A helical minibinder for a Polaribacter plasmid stabilization protein

The site on this plasmid stabilization protein from Polaribacter posed a problem of mixed chemistry. A helix, a loop and a strand brought aliphatic and aromatic side chains close to charged groups and backbone atoms. A binder had to cover the nonpolar surface without leaving polar groups cut off from water and short of partners.

The target sequence was: MIIKWTDLAYDSFEDEIDFIINKWNKKEALKFSVLVQGFLILLEENPYLGKMSSYKGFRQFVLSTQTKIWYKIDEKMEIIYISFFWNNKKHPTNLIKYLK

The starting design, an 83-residue minibinder, was: DDDEEILLEVEVMLTIVANIKEWIEDDDVNDKELKSYIKVLKKILKELREALKKAKSKNVKKAIQKLIDFVKKVIKKIEKMLQ

All structures and all effects on binding described here were computed, and none was measured. At the start, the binder's first helix ran along Lys31, Val34, Leu35 and Leu42 of the target's helix and reached Phe61 and Val62 on its strand. The binder's second helix lay mainly against the target loop carrying Asn46, Tyr48 and Leu49. Each mutant was made from the running best and compared with it.

The first mutant, E11D, left predicted binding unchanged. Glu11, in the binder's first helix, had only grazed the target's Lys31, and aspartate, with the same charge on a shorter chain, made no lasting contact. So marginal an encounter had apparently contributed little, and the starting design was retained.

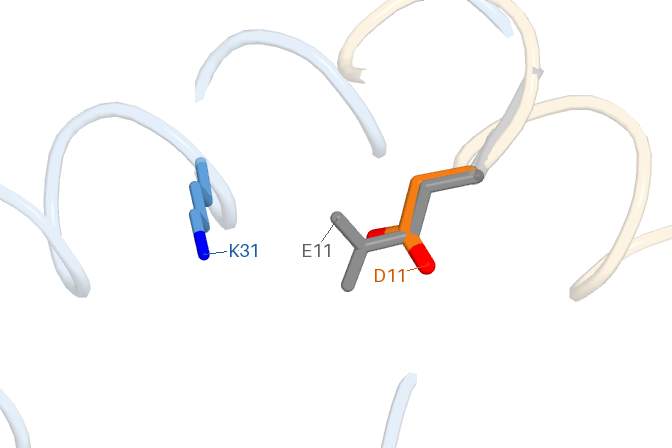
The E11D edit is shown beside Lys31, with the old side chain gray, the new one orange and target residues blue, as in all the close-ups. Only one of the repeated predictions is pictured each time, with dashes for its possible hydrogen bonds; the text counts only contacts that most of the models share.

K39N improved predicted binding and became the running best. At this position in the binder's second helix, lysine and asparagine alike just brushed the target's Asn46. Elsewhere, the binder's Lys32 lost its hydrogen bond to the target's Tyr48. The edit removed a positive charge from the edge of the interface, but the contacts did not explain the gain.

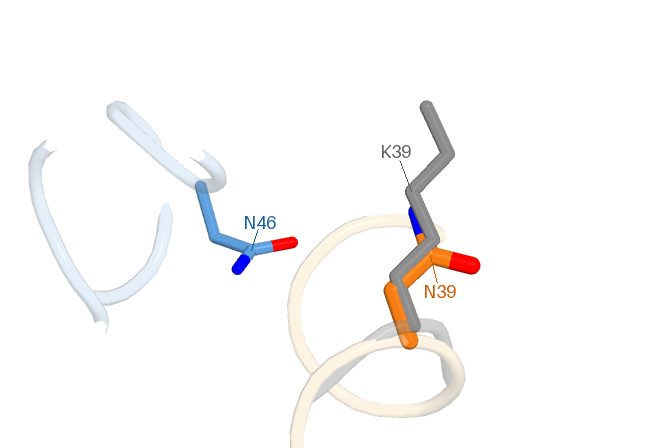
Binder edit K39N is shown with the target's Asn46.

N19Q was predicted to be helpful and was carried forward. In the first helix, Asn19 had rested against the target's Phe61 and Val62 and hydrogen-bonded to the Val62 backbone. Glutamine kept the packing without that bond, while the binder's Ser36, on the second helix, gained a hydrogen bond to the backbone of the target's Tyr48. The longer side chain may have let the binder settle differently, trading a bond at the strand for one at the loop.

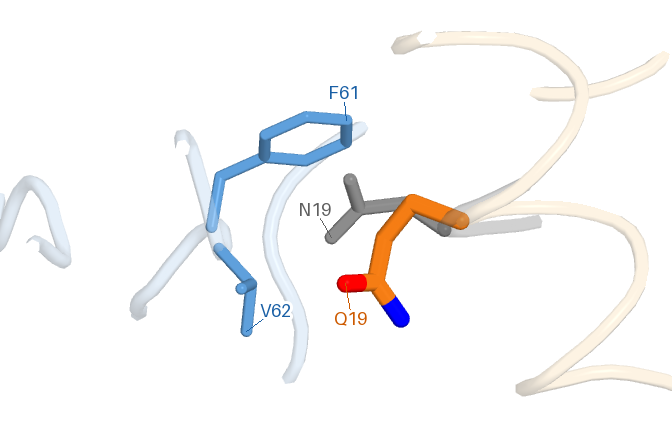
The target's Phe61 and Val62 are drawn around the N19Q edit.

With S36V, predicted binding was greatly reduced, and the edit was dropped. Valine still lay against the target's Tyr48 but had no hydroxyl to bond with its backbone. Nearby, the binder's Lys32 left Tyr48, Glu33 lost its salt bridge to the target's Arg59, and Val40 parted from the target's Leu42. New contacts, from binder Val12 to target Gly38 and binder Ile44 to target Leu42, did not compensate. A branched, nonpolar group against the loop backbone seemed to have disturbed the seating of the second helix.

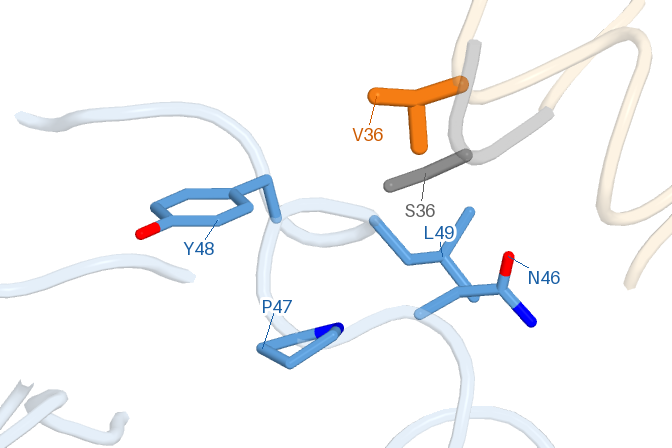
S36V is shown against target residues Asn46, Pro47, Tyr48 and Leu49.

I16V was predicted to be very harmful and was discarded. Ile16, in the binder's first helix, sat against the target's Leu42 and Phe61, and valine still reached both. However, the binder's Val12 now met the target's Gly38, and the hydrogen bond from Ser36 to the target loop disappeared. One plausible reading was that isoleucine's extra carbon filled the hydrophobic patch and set the spacing between the proteins, so that removing it had effects on both helices.

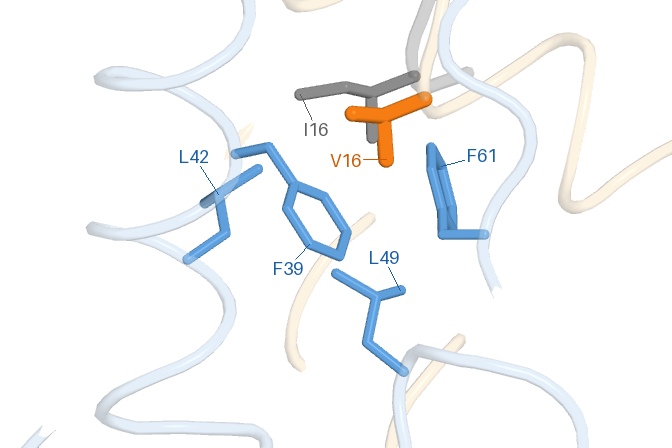
The I16V edit appears among the target's Phe39, Leu42, Leu49 and Phe61.

S36I sharply reduced predicted binding and was rejected. The binder's Ser36 had both touched the target's Tyr48 and bonded to its backbone, whereas the isoleucine mutant could not be placed reliably on the target. Together with the valine result, this suggested a need for a small, hydrogen-bonding side chain. Since both replacements added bulk and removed the hydroxyl, the two effects could not be separated.

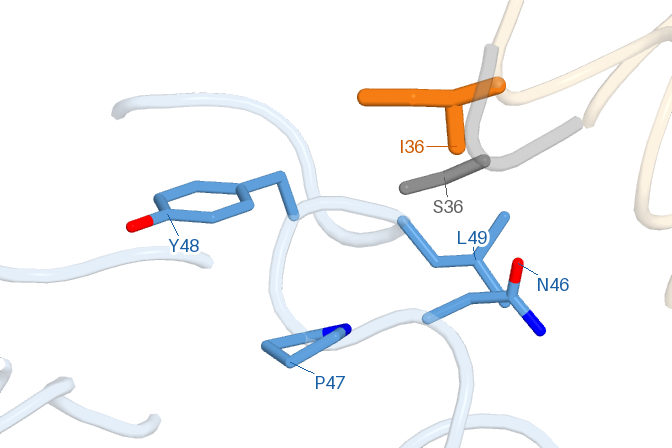
Target loop residues Asn46, Pro47, Tyr48 and Leu49 are drawn with S36I.

The charge reversal E33K was predicted to be strongly harmful and was not kept. In the running best, Glu33 of the second helix formed a salt bridge with the target's Arg59 and a hydrogen bond to the backbone of the target's Met52. With lysine, no dependable arrangement of the complex emerged. An ammonium group could replace neither role of the carboxylate and would be expected to repel the arginine.

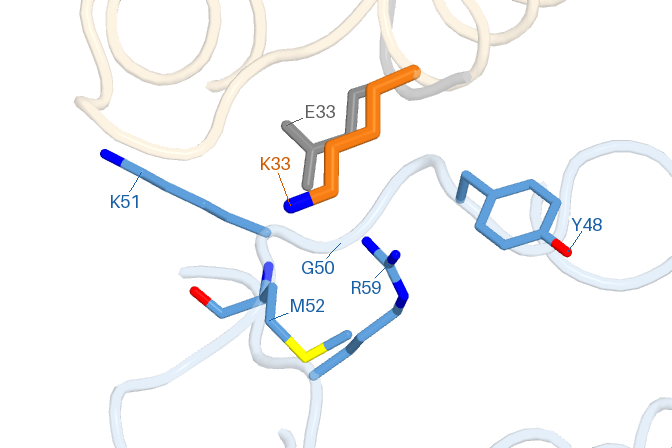
The E33K mutant is laid onto the earlier design's pose, with the target's Tyr48, Gly50, Lys51, Met52 and Arg59.

E33A also brought a large reduction in predicted binding and was set aside. Alanine removed the groups that had engaged the target's Arg59 and Met52, and the binder's placement was again uncertain. Because alanine is uncharged and suits a helix well, repulsion alone could not account for both results at this position. The likelier common cause was loss of the glutamate's own interactions.

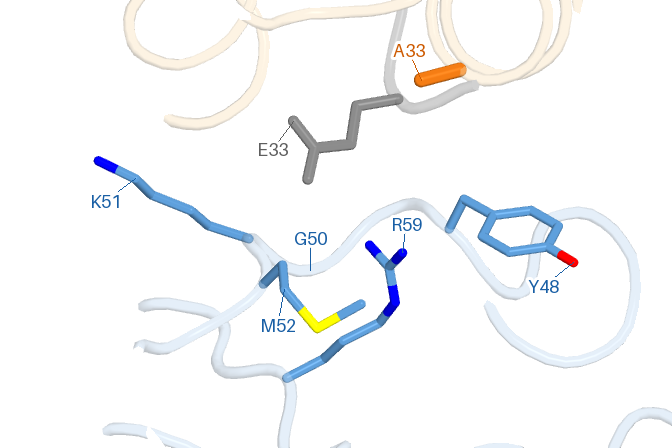
E33A is shown with Tyr48, Gly50, Lys51, Met52 and Arg59 of the target.

Predicted binding was improved by Y37R, which joined the running best. Tyr37, in the second helix, had simply leaned on the target's Leu49. Arginine preserved that contact and added hydrogen bonds to the backbone of the target's Leu49 and Gly50, while the binder's Glu33 came to lie against the target's Arg59. Arginine probably suited this loop because its aliphatic stem can cover a leucine while its guanidinium group donates hydrogen bonds to backbone carbonyls.

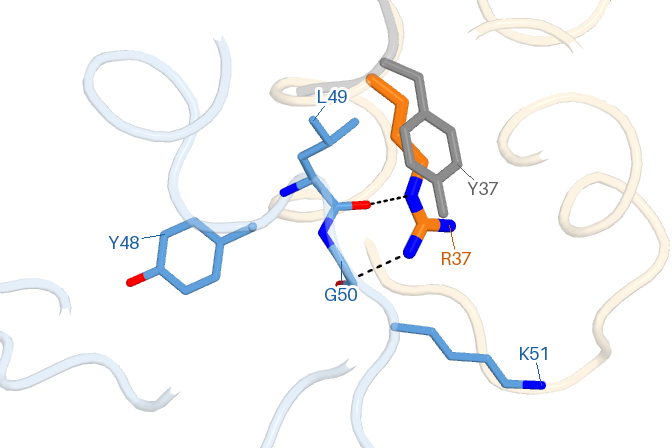
The Y37R edit is seen beside the target's Tyr48, Leu49, Gly50 and Lys51.

E9L was predicted to be harmless, but without a gain it was not adopted. Glu9, in the first helix, had no persistent partner on the target, and leucine only skimmed the target's Val34. The position presumably lay too far toward the rim for the added hydrophobic surface to be usefully buried.

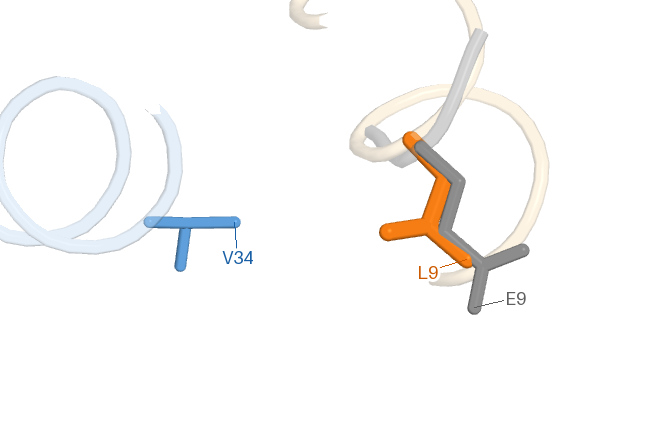
Binder edit E9L is drawn with the target's Val34.

E11D, now made on the design carrying K39N+N19Q+Y37R, again left predicted binding unchanged. As before, the glutamate's glancing contact with the target's Lys31 vanished when the side chain was shortened. The intervening edits had not made the binder sensitive to this change, and Glu11 stayed.

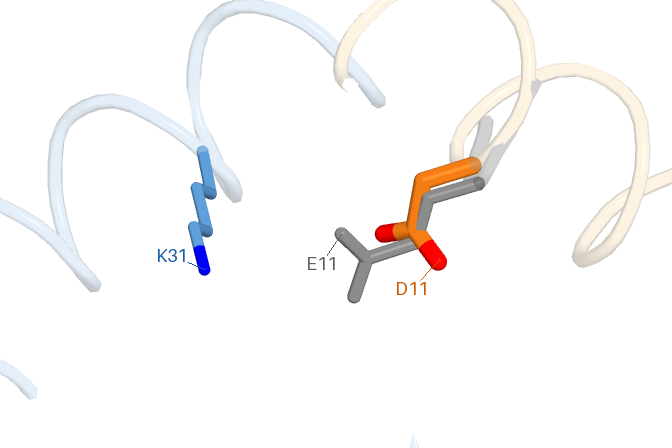
E11D is shown on the updated binder, next to the target's Lys31.

V40A made no appreciable difference to predicted binding, so the running best stood. Val40, in the second helix, had touched the target's Leu42, Asn46 and Leu49, of which alanine kept only Leu49. Meanwhile the binder's Ile16 gained contacts with the target's Leu35 and Phe39, and the binder's Ile44 reached the target's Leu42. Packing gained by these other residues may have offset what the smaller side chain gave up.

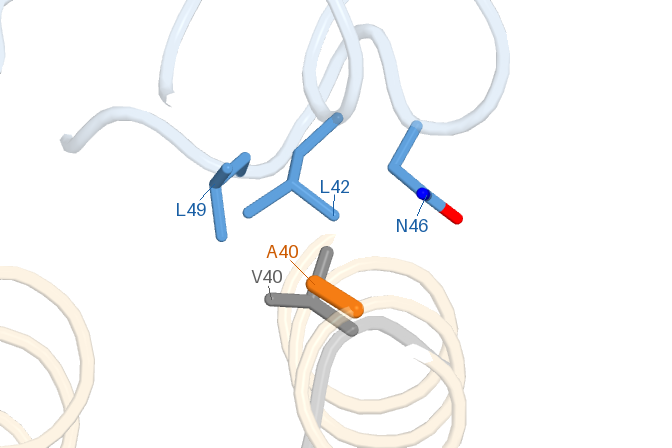
The target's Leu42, Asn46 and Leu49 surround the V40A edit.

V12A improved predicted binding and was incorporated into the running best. In the first helix, alanine retained the contacts that valine had made with the target's Val34 and Leu35. Around it, the binder's Leu8, Glu11 and Ile16 gained contacts with the target's Leu30, Lys31 and Leu35, respectively. This pattern suggested that the smaller residue let the binder and target helices nest more closely. Alanine's greater preference for helical structure may also have helped.

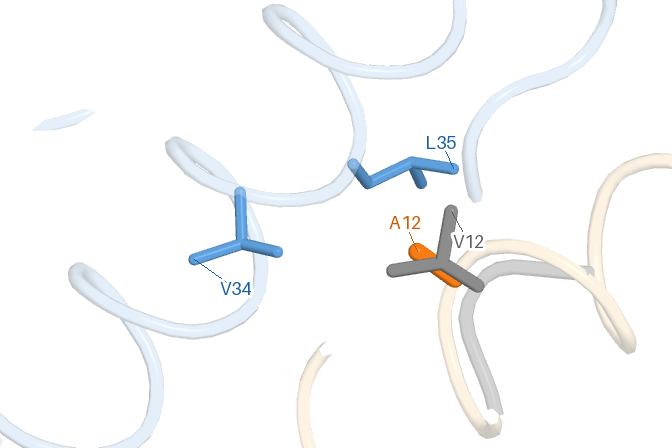
V12A is shown opposite Val34 and Leu35 of the target.

For K43R, the predicted effect was harmless but no improvement, and lysine was retained. At this position in the second helix, both side chains lay against the target's Leu42. Each offers an aliphatic stem with a positive tip, which probably made them interchangeable here.

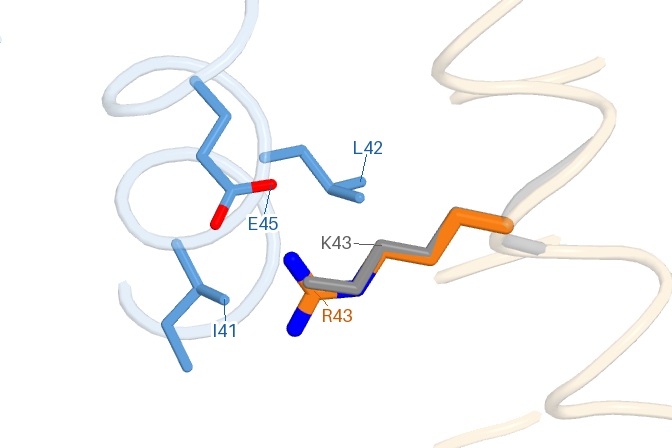
The K43R edit is drawn with the target's Ile41, Leu42 and Glu45.

V40A, repeated with Ala12 in place, left predicted binding essentially unchanged and was not taken up. This time the binder's alanine kept the target's Leu42 and Leu49 and lost only Asn46. Tolerance in both backgrounds implied that valine's full bulk was dispensable, even though it lay within the interface.

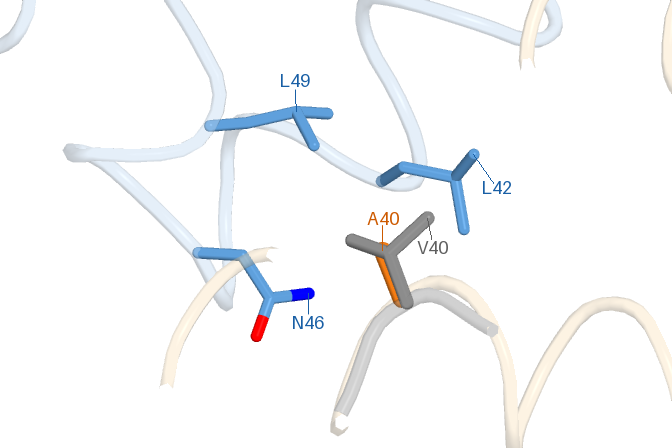
V40A appears on the Ala12 binder with the target's Leu42, Asn46 and Leu49.

E4Q had no evident effect on predicted binding, and the running best was kept. Glu4, near the start of the first helix, had made only slight contact with the target's Lys27, and the neutral glutamine made none that persisted. Attraction between such peripheral charges was probably weakened by the surrounding water.

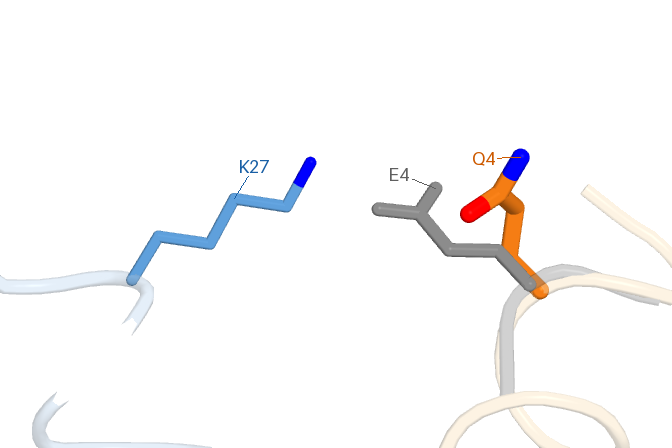
Binder edit E4Q is shown near the target's Lys27.

The best design overall carried V12A+N19Q+Y37R+K39N. Its predicted binding was greatly improved over the start, and its interface was modelled with confidence.

The final sequence was: DDDEEILLEVEAMLTIVAQIKEWIEDDDVNDKELKSRINVLKKILKELREALKKAKSKNVKKAIQKLIDFVKKVIKKIEKMLQ

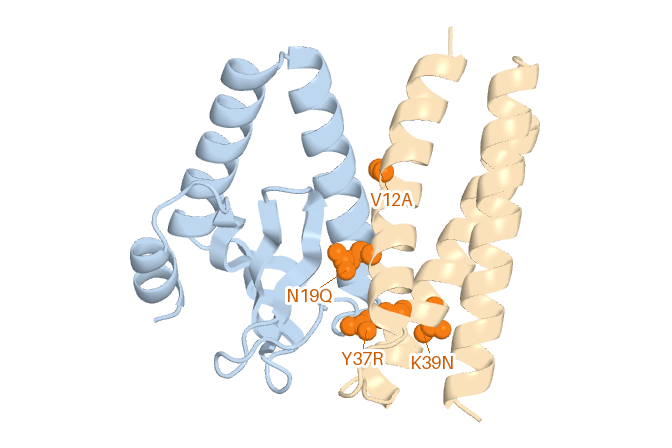
The whole final complex is shown with the target pale blue, the binder pale orange and the side chains that differ from the start as orange spheres.

Against the target's helix and strand, the predictions favored a close hydrophobic fit, with side-chain size matched to each position. The binder's Ile16 sat among the target's Leu35, Phe39, Leu42 and Phe61, while the small Ala12 faced Val34 and Leu35. Glutamine was preferred to asparagine at binder position 19, beside the target's Phe61 and Val62. The binder's Leu8, Thr15, Ile20, Trp23 and Ile44 extended the packing, and its Asp26 paired with the target's Lys51, although none of these was varied.

At the target's loop, the predictions favored specific polar partners from the binder: an acid at position 33 for Arg59, a small hydroxyl at 36 for the Tyr48 backbone, and arginine at 37 for the backbone of Leu49 and Gly50. Asparagine was preferred to lysine at 39 for reasons that stayed unclear. Binder positions 4, 9, 11, 40 and 43 tolerated the edits tried, though Glu11 was not retested once it formed a salt bridge with the target's Lys31 in the final design. The changes to avoid, by these predictions, were shortening Ile16, placing a branched hydrophobic residue at 36, and removing or reversing the charge of Glu33.